A surface that mixes nonpolar side chains, charged groups and exposed backbone poses a chemical problem: a binder has to cover the greasy parts while compensating the polar ones for the water it displaces. The site here, on a PilT domain-containing protein from Gammaproteobacteria, was such a surface. All the structures and binding effects below came from computation, and none from experiment.

Target sequence: MELLDDPTSEIYFSLASLWEIAIKSSLGKPDFDIDVEALEQGLIQVGCRMLAIELPHILKQAQYPFIHRDPFDRLLMAQAEVENVFFMTADTMILKYQKPYIIDVRSYKN

Starting binder: QEEEEEVEAFLESLAGDREFFRVLYRLFARKQFMIRASESPEEARERARAIFNRLERIANARSREEMREEFRKFVRAIRRRRQ

Modelled complex:
Amino acid sequence: MELLDDPTSEIYFSLASLWEIAIKSSLGKPDFDIDVEALEQGLIQVGCRMLAIELPHILKQAQYPFIHRDPFDRLLMAQAEVENVFFMTADTMILKYQKPYIIDVRSYKN
Amino acid sequence: QEEEEEVEAFLESLAGDREFFRVLYRLFARKQFMIRASESPEEARERARAIFNRLERIANARSREEMREEFRKFVRAIRRRRQ
């Protein structure tokens, strides 16, 4: 079960991401026809852990310049910063912030 | 052995497993996964790439059997990263 004091990284997903997916699903967006509760349970079952939304995350995102106005993206960046984790993305708008904790996964597609 | 049975049970519990994997791929590719900072930036990039590649293989699988096999590899990679 848990690997105590293991230096191996853990994979997280944010409650904010599930919230965004639930909105897109309720709006009928293509490719988002999914049971969000089942998605959350599946992510946990494969070994990912959920990051809940906490007040420090909310306060941190409010400090960012408005380069990217998507509130979910700003919150995800704030969570990664506050929790001291790397944030994996191919999203070019997020990458424009050039934060050292943001990992550009596009560079490995060559 | 018991891990593989767990994965099979999980796969059966996922009605419409193709859509689950498509959304999972979009989550990863669009900014939805984080790795604890105990790794160097280089190791974090390598692990992120490996996870992305496995999700891409799942999303692009040509058959249900291929998709299930790639998913098993993905679960093993998530749970046993330090191998």

The starting miniprotein had four helices and a short strand, which ran between target strands around Y12 and F87. Each round applied a few swaps to the best design so far, called the reference, and was judged against it. Residues belong to the binder unless marked as the target's.

Round 1 combined F10L, Q32D and F33L, and ranked better than the start. In helix 1, L10 kept target Q45 and V46 but let go of G42. In the loop before the strand, D32 gave up a hydrogen bond to target S17 and sat near the like-charged target D73. L33 kept its backbone bond and packing with target M88 but lost target I11, L43 and C48. These losses did not explain the gain, but all three swaps were carried forward.

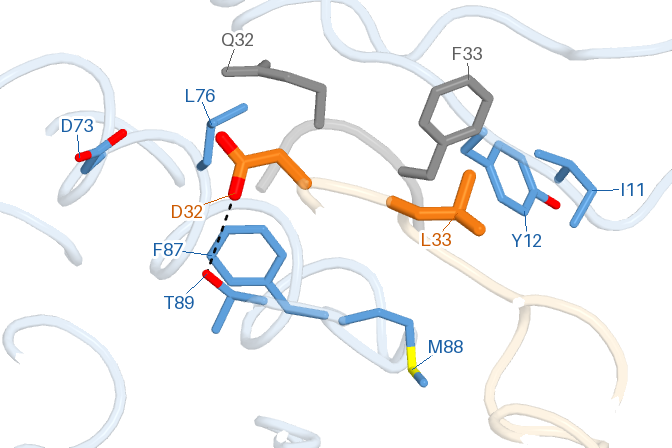
Q32D and F33L near target I11, D73 and M88, with old side chains gray, new ones orange and target residues blue. Only one of the repeated predictions is pictured each time, with dashes for its possible hydrogen bonds; only those that persist from model to model count as bonds in the text.

Round 2, with L14R, E39S and R47Y, scored below the reference. R14 in helix 1 gained a salt bridge to target D35, and S39 removed a like-charge approach to target E10. In helix 3, however, Y47 traded arginine's salt bridge with that glutamate for packing on target S9, which may have outweighed both benefits.

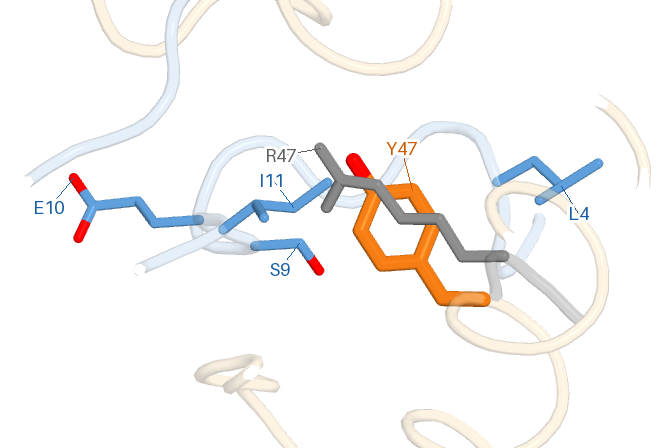
R47Y beside target S9, E10 and I11.

K31G, R36Y and P41L came together in round 3 and were predicted to improve binding. The pose shifted, and strand position 36 now paired its backbone with target Y12 instead of E10. The tyrosine packed among target Y12, S14, L51, A80, V85 and F87 and hydrogen-bonded to the backbone of target L76, a setting suited to a ring with a polar tip. G31 shed the lysine's contact with target T89, while L41 in helix 3 added target I103 to its contact with F86. This became the reference.

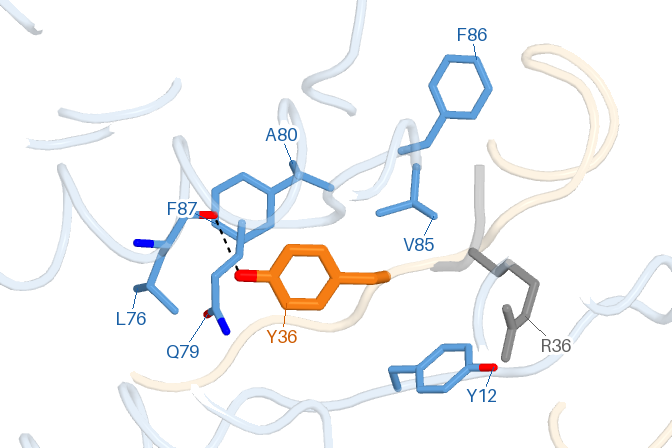
R36Y among target Y12, L76, A80, V85 and F87, with the old binder laid onto the new pose.

Round 4 brought E2T, I35L, S38R and R82P, and scored above the reference. On the strand, L35 kept its backbone bond to target M88 and packed on target I11 and F13, where isoleucine had used I11 and M88. Just beyond it, R38 gained hydrogen bonds to the backbones of target E10 and E83. Positions 2 and 82 had no lasting contact before or after, so the middle pair seemed the likelier cause. All four were kept.

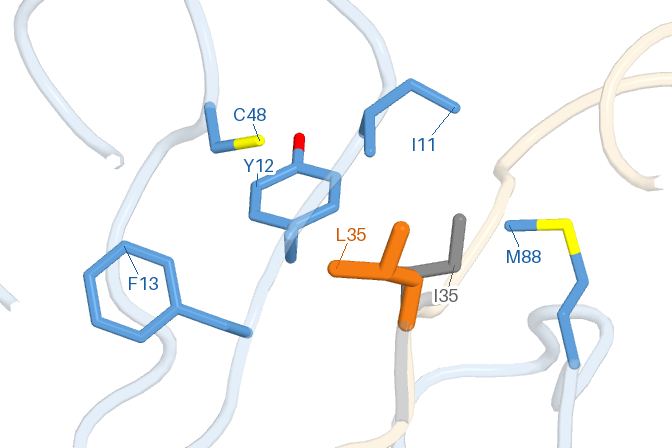
I35L next to target I11, F13 and M88.

In round 5, M34W, Y36F and R79L ranked far worse. W34 kept the methionine's partners and added target I94. F36 preserved most of the ring packing but, lacking a hydroxyl, lost the bond to target L76. L79, just after helix 4, could not replace arginine's bonds to the backbones of target Q45 and V46. The lost polar contacts were a plausible cause.

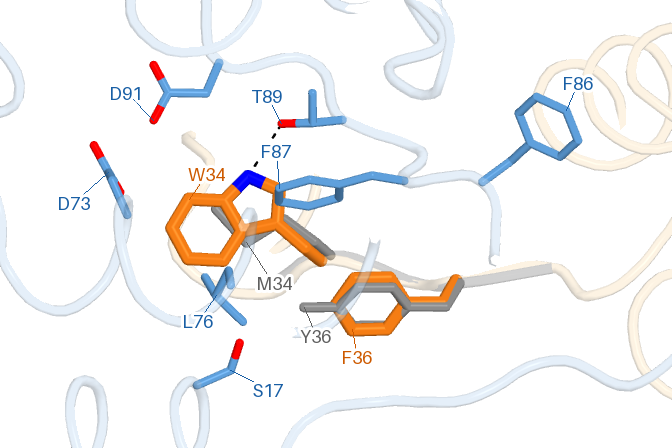
Y36F and M34W near target L76, F87, T89 and D91.

L27A, F28E and R47S, in round 6, were predicted to impair binding. L27 in helix 2 had lain against a nonpolar patch of target I21, F32, I34 and L39, which alanine was too short to reach. E28 gave up packing on target V105, and S47 only grazed target I11. Each swap removed packing, so the cost may have been shared.

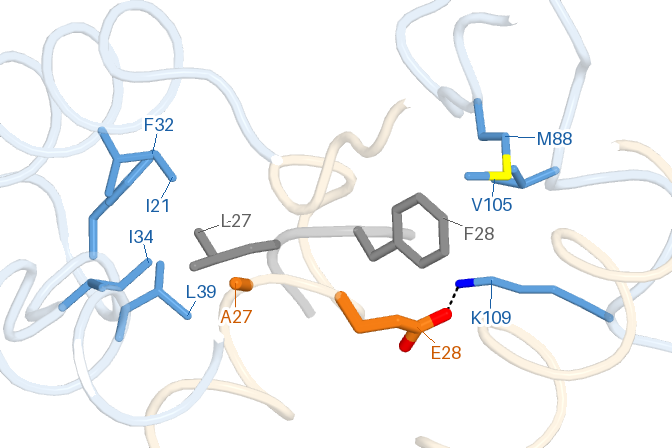
L27A and F28E with target I21, F32, I34, L39 and V105.

Round 7 tried R26W, L35I and R45H and ranked worse. In helix 2, W26 exchanged a hydrogen bond to the backbone of target D31 for packing on target F32. I35 returned to target M88 and lost F13, while H45 in helix 3 kept target I103. The result fitted a preference for leucine at 35 without isolating it.

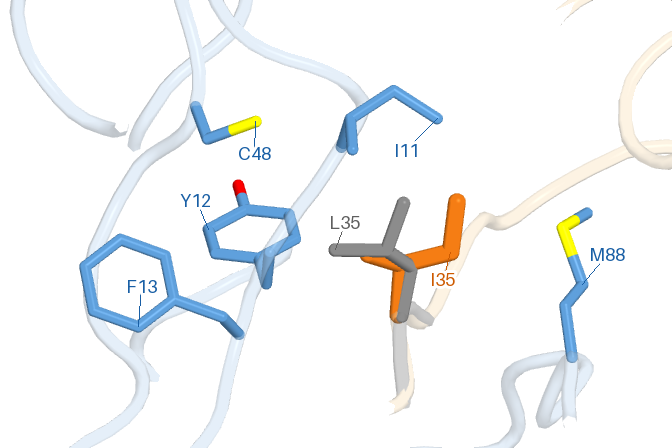
L35I between target I11, F13 and M88.

With L33M, Y36T and A37I, round 8 scored far below the reference. M33 moved from target L43 to S17, and I37 on the strand added packing on target I11. T36 held its backbone pairing, but its short side chain reached only target V85 and F87. Leaving most of the tyrosine's pocket empty probably cost more than the new contacts repaid.

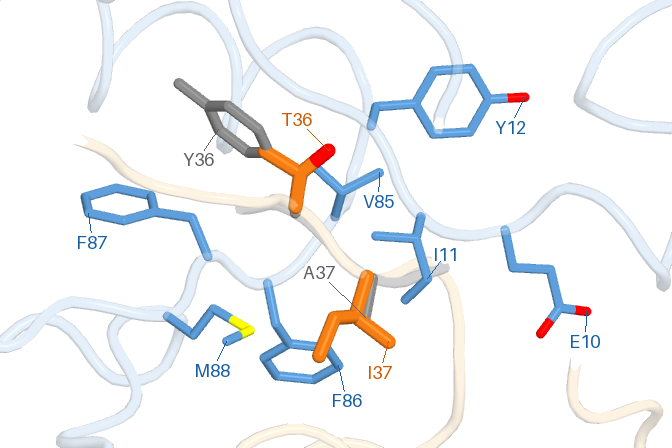
Y36T and A37I with target I11, Y12, V85 and F87.

Round 9 made D32S, Y36H and R79W, and ranked far worse. S32 lost the salt bridge that aspartate by then formed with target K24. H36, a smaller and more polar ring, made only glancing contact and lost the backbone pairing, while W79 lost the bonds to target Q45 and V46. The pose shifted and L27 left most of its patch, so the damage could not be assigned to one position.

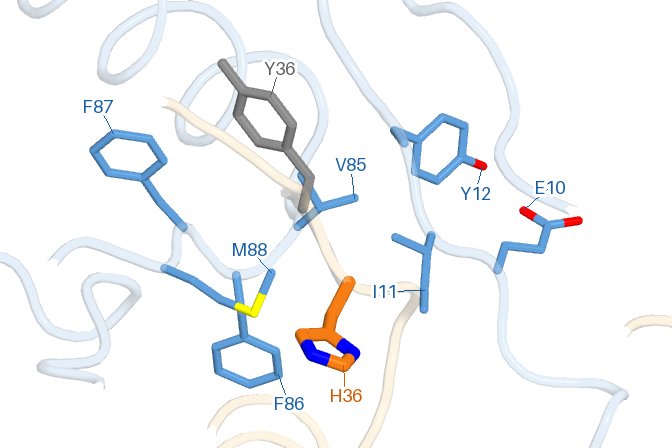
Y36H near target E10, Y12, V85 and F86.

L33F, R38K and F52M left the ranking about level in round 10. F33 added target F13 and S17 to its contact with L43. K38 kept the backbone bond to target E10 but not the bond to E83, and M52 in helix 3 held target V105 but not R106. Either the changes were tolerated or they cancelled, and the reference stayed.

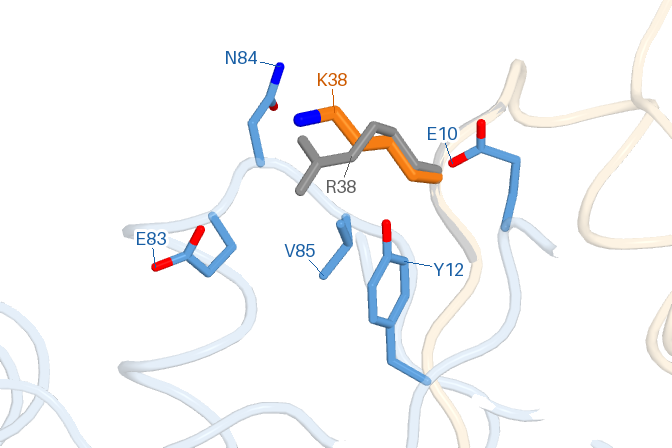
R38K beside target E10, E83 and V85.

Round 11 introduced A29S, R30E, D32E and Y36P, which were predicted to impair binding greatly. Proline has no backbone NH to donate, and P36 lost both the strand pairing and most of the pocket. In the shifted pose, E30 lost arginine's salt bridge to target D31, and E32 left target K24 to sit near the acidic target E20 and D73. S29 bonded to target A90 instead of R106.

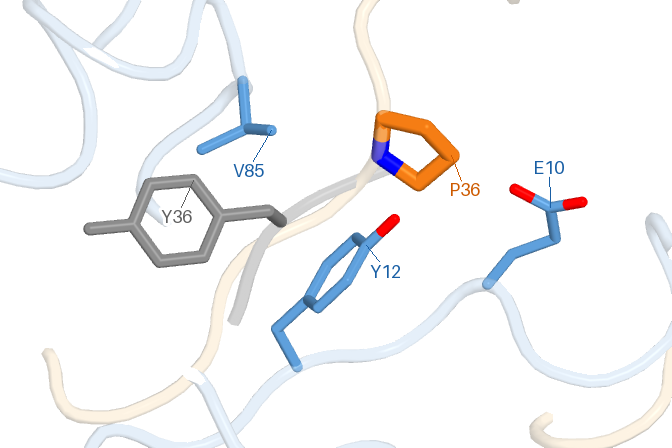
Y36P with target E10, Y12 and V85, the old binder laid onto the new pose.

In round 12, A37S, F52Y and I78Q scored far below the reference. S37 and Y52 kept their predecessors' contacts, though serine put a hydroxyl against the nonpolar target M88. In helix 4, Q78 left target G47 and C48 for I11, and neighboring R79 lost its bond to target V46. Placing polar groups in greasy surroundings may have been the penalty.

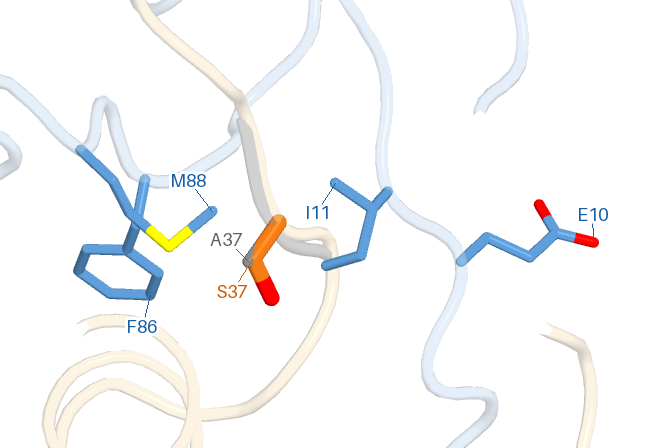
A37S next to target I11, F86 and M88.

Round 13 grouped R30E, D32E, Y36P and A37L, and ranked far worse. E30 had no lasting contact, but E32 kept the salt bridge to target K24, and L37 added target I11. P36 retained a backbone bond to target Y12 this time, yet lost target S14, L76, Q79 and A80. That suggested strand pairing could not stand in for the tyrosine side chain.

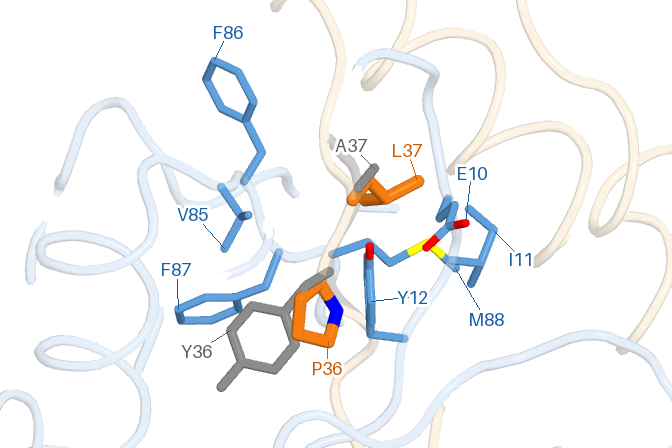
Y36P and A37L with target I11, Y12, V85 and F87.

L35R, R38F and R80G followed in round 14 and were predicted to impair binding severely. R35 brought a charge to a nonpolar spot and lost both target F13 and the backbone bond to target M88. F38 lost the bonds to target E10 and E83, packing on S9 instead. Position 80 hardly met the target either way, so loosening at both ends of the strand was the likely cause.

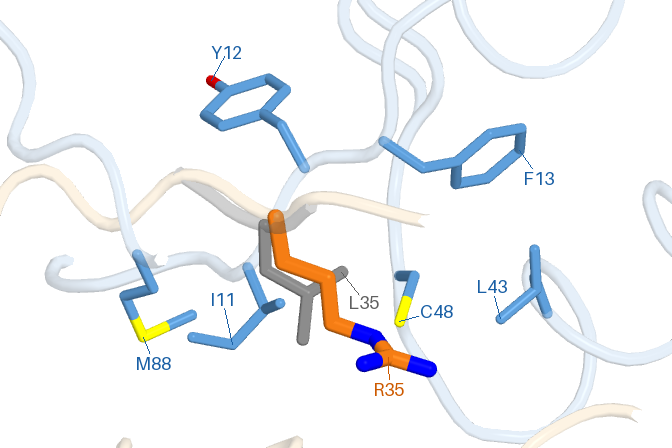
L35R near target I11, F13 and M88.

Round 15, with L24Y, L27I and R38N, scored far below the reference. Y24 in helix 2 gained packing and hydrogen bonds along target L39, G42 and L43. However, I27 kept only target L39 from the leucine's patch, and N38 kept target V85 but neither of arginine's hydrogen bonds. New contacts at one position evidently did not rescue the design.

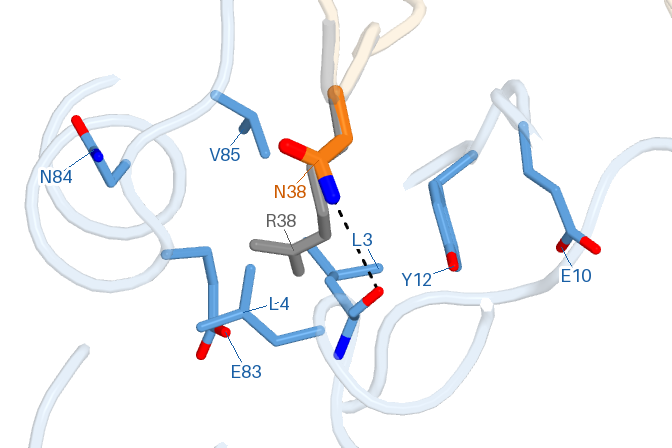
R38N beside target E10, E83 and V85.

S13D, R30Q and F52Y made little difference to the ranking in round 16, and were not kept. Position 13 in helix 1 only brushed target Q45 before and after. Q30 gave up the salt bridge to target D31, which therefore looked dispensable. Y52 still packed on target V105 and R106, and its apparent tolerance here pointed to A37S or I78Q as the trouble in round 12.

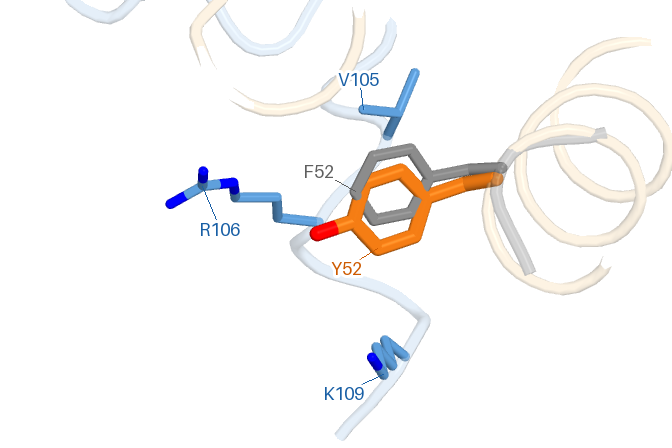
F52Y against target V105, R106 and K109.

Round 17 tested M34I, Y36I and A48W and ranked far worse. I34 lost target L76 and D91. I36 stayed paired with target Y12 but lost target L51, Q79, A80 and the bond to L76, so a nonpolar side chain alone seemed insufficient there. W48 in helix 3 added target I103 to its contact with M88, and its own effect could not be separated.

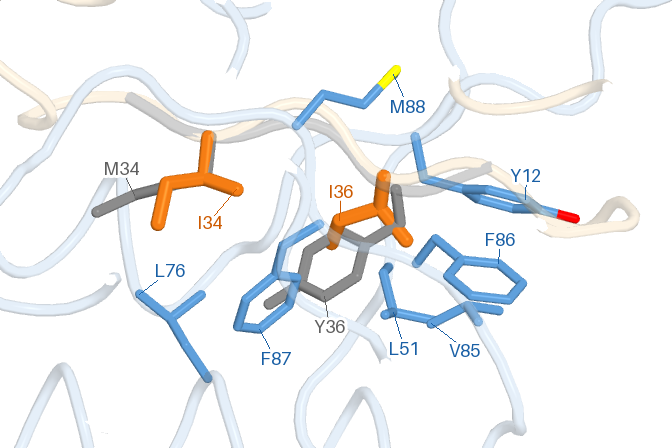
Y36I and M34I among target Y12, L51, L76 and F87.

In round 18, R26K, L35Y and R79H were predicted to impair binding greatly. K26 replaced a hydrogen bond to the backbone of target D31 with a salt bridge to the same residue. Y35 kept its backbone pairing but, like the other alternatives to leucine, missed target F13. H79 lost the bonds to target Q45 and V46. Either of those last two losses could have been responsible.

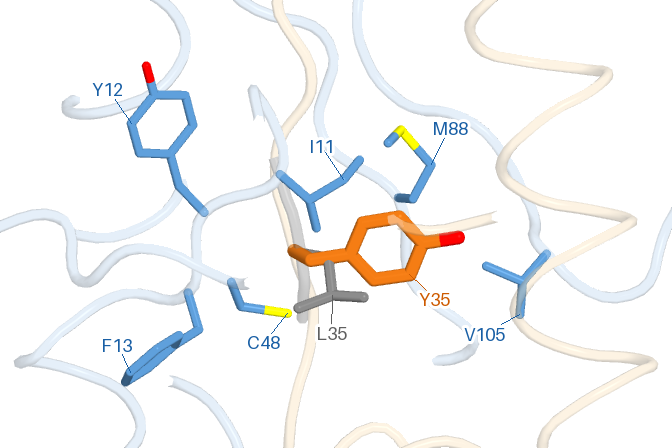
L35Y with target I11, F13 and M88.

Round 19 combined R30S, L41F and A48L, and scored above the reference. S30 dropped the salt bridge to target D31 and the packing on target F32. In helix 3, F41 covered target F86 and I103 with a larger side chain, and L48 reached target F87 as well as M88. Fuller coverage of this nonpolar face probably helped, although no swap was tested alone. All three were kept.

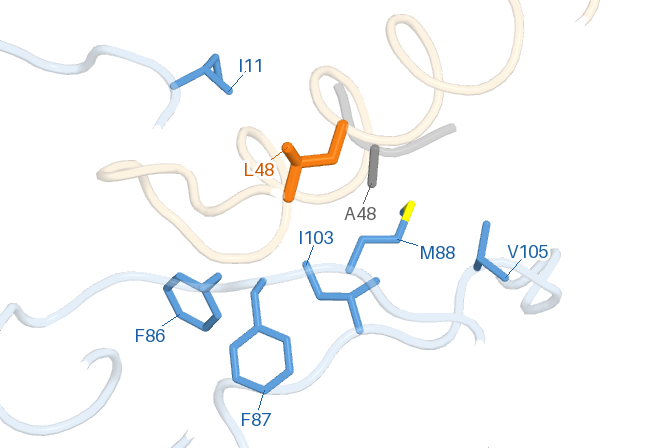
A48L against target F86, F87 and M88.

That design, carrying the swaps of rounds 1, 3, 4 and 19, was the best overall. It ranked far better than the start, and its interface was predicted with confidence.

Final binder: QTEEEEVEALLESLAGDREFFRVLYRLFASGDLMLYARESFEEARERLRAIFNRLERIANARSREEMREEFRKFVRAIRRRPQ

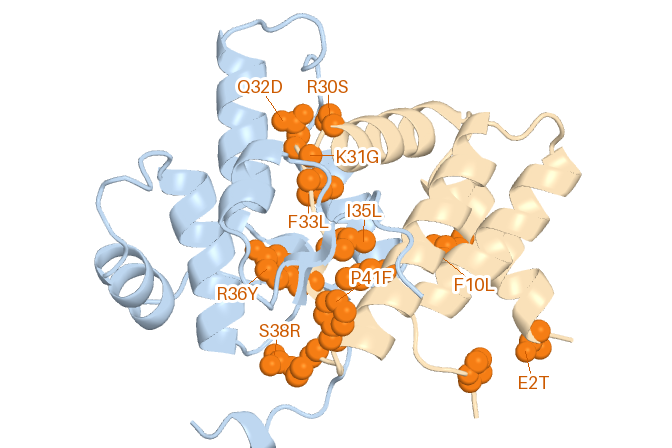
The final complex, with the target pale blue, the binder pale orange and side chains that differ from the start as orange spheres.

Since swaps always came in groups, the lessons for single positions remain inferences. Above all, the predictions favor a binder strand whose backbone pairs with target Y12, F86 and M88. They favor tyrosine at 36, filling the pocket by target A80, V85 and F87 while bonding to target L76; every design that replaced it ranked far worse. Around it, they favor methionine at 34, leucine at 35 for target I11 and F13, alanine at 37, and a long basic side chain at 38.

On the helices, the predictions favor nonpolar cover: L27 on target I21, I34 and L39, F41 and L48 on the face around target F86 and M88, and I78 by target V46 to C48. Arginines at 26, 47 and 79 supply hydrogen bonds to target backbone, while positions 30 and 52 appear more forgiving. The changes to avoid are those that empty the tyrosine pocket, put proline or charge in the middle of the strand, shrink or polarize the nonpolar contacts, or remove the hydrogen bonds made by R79.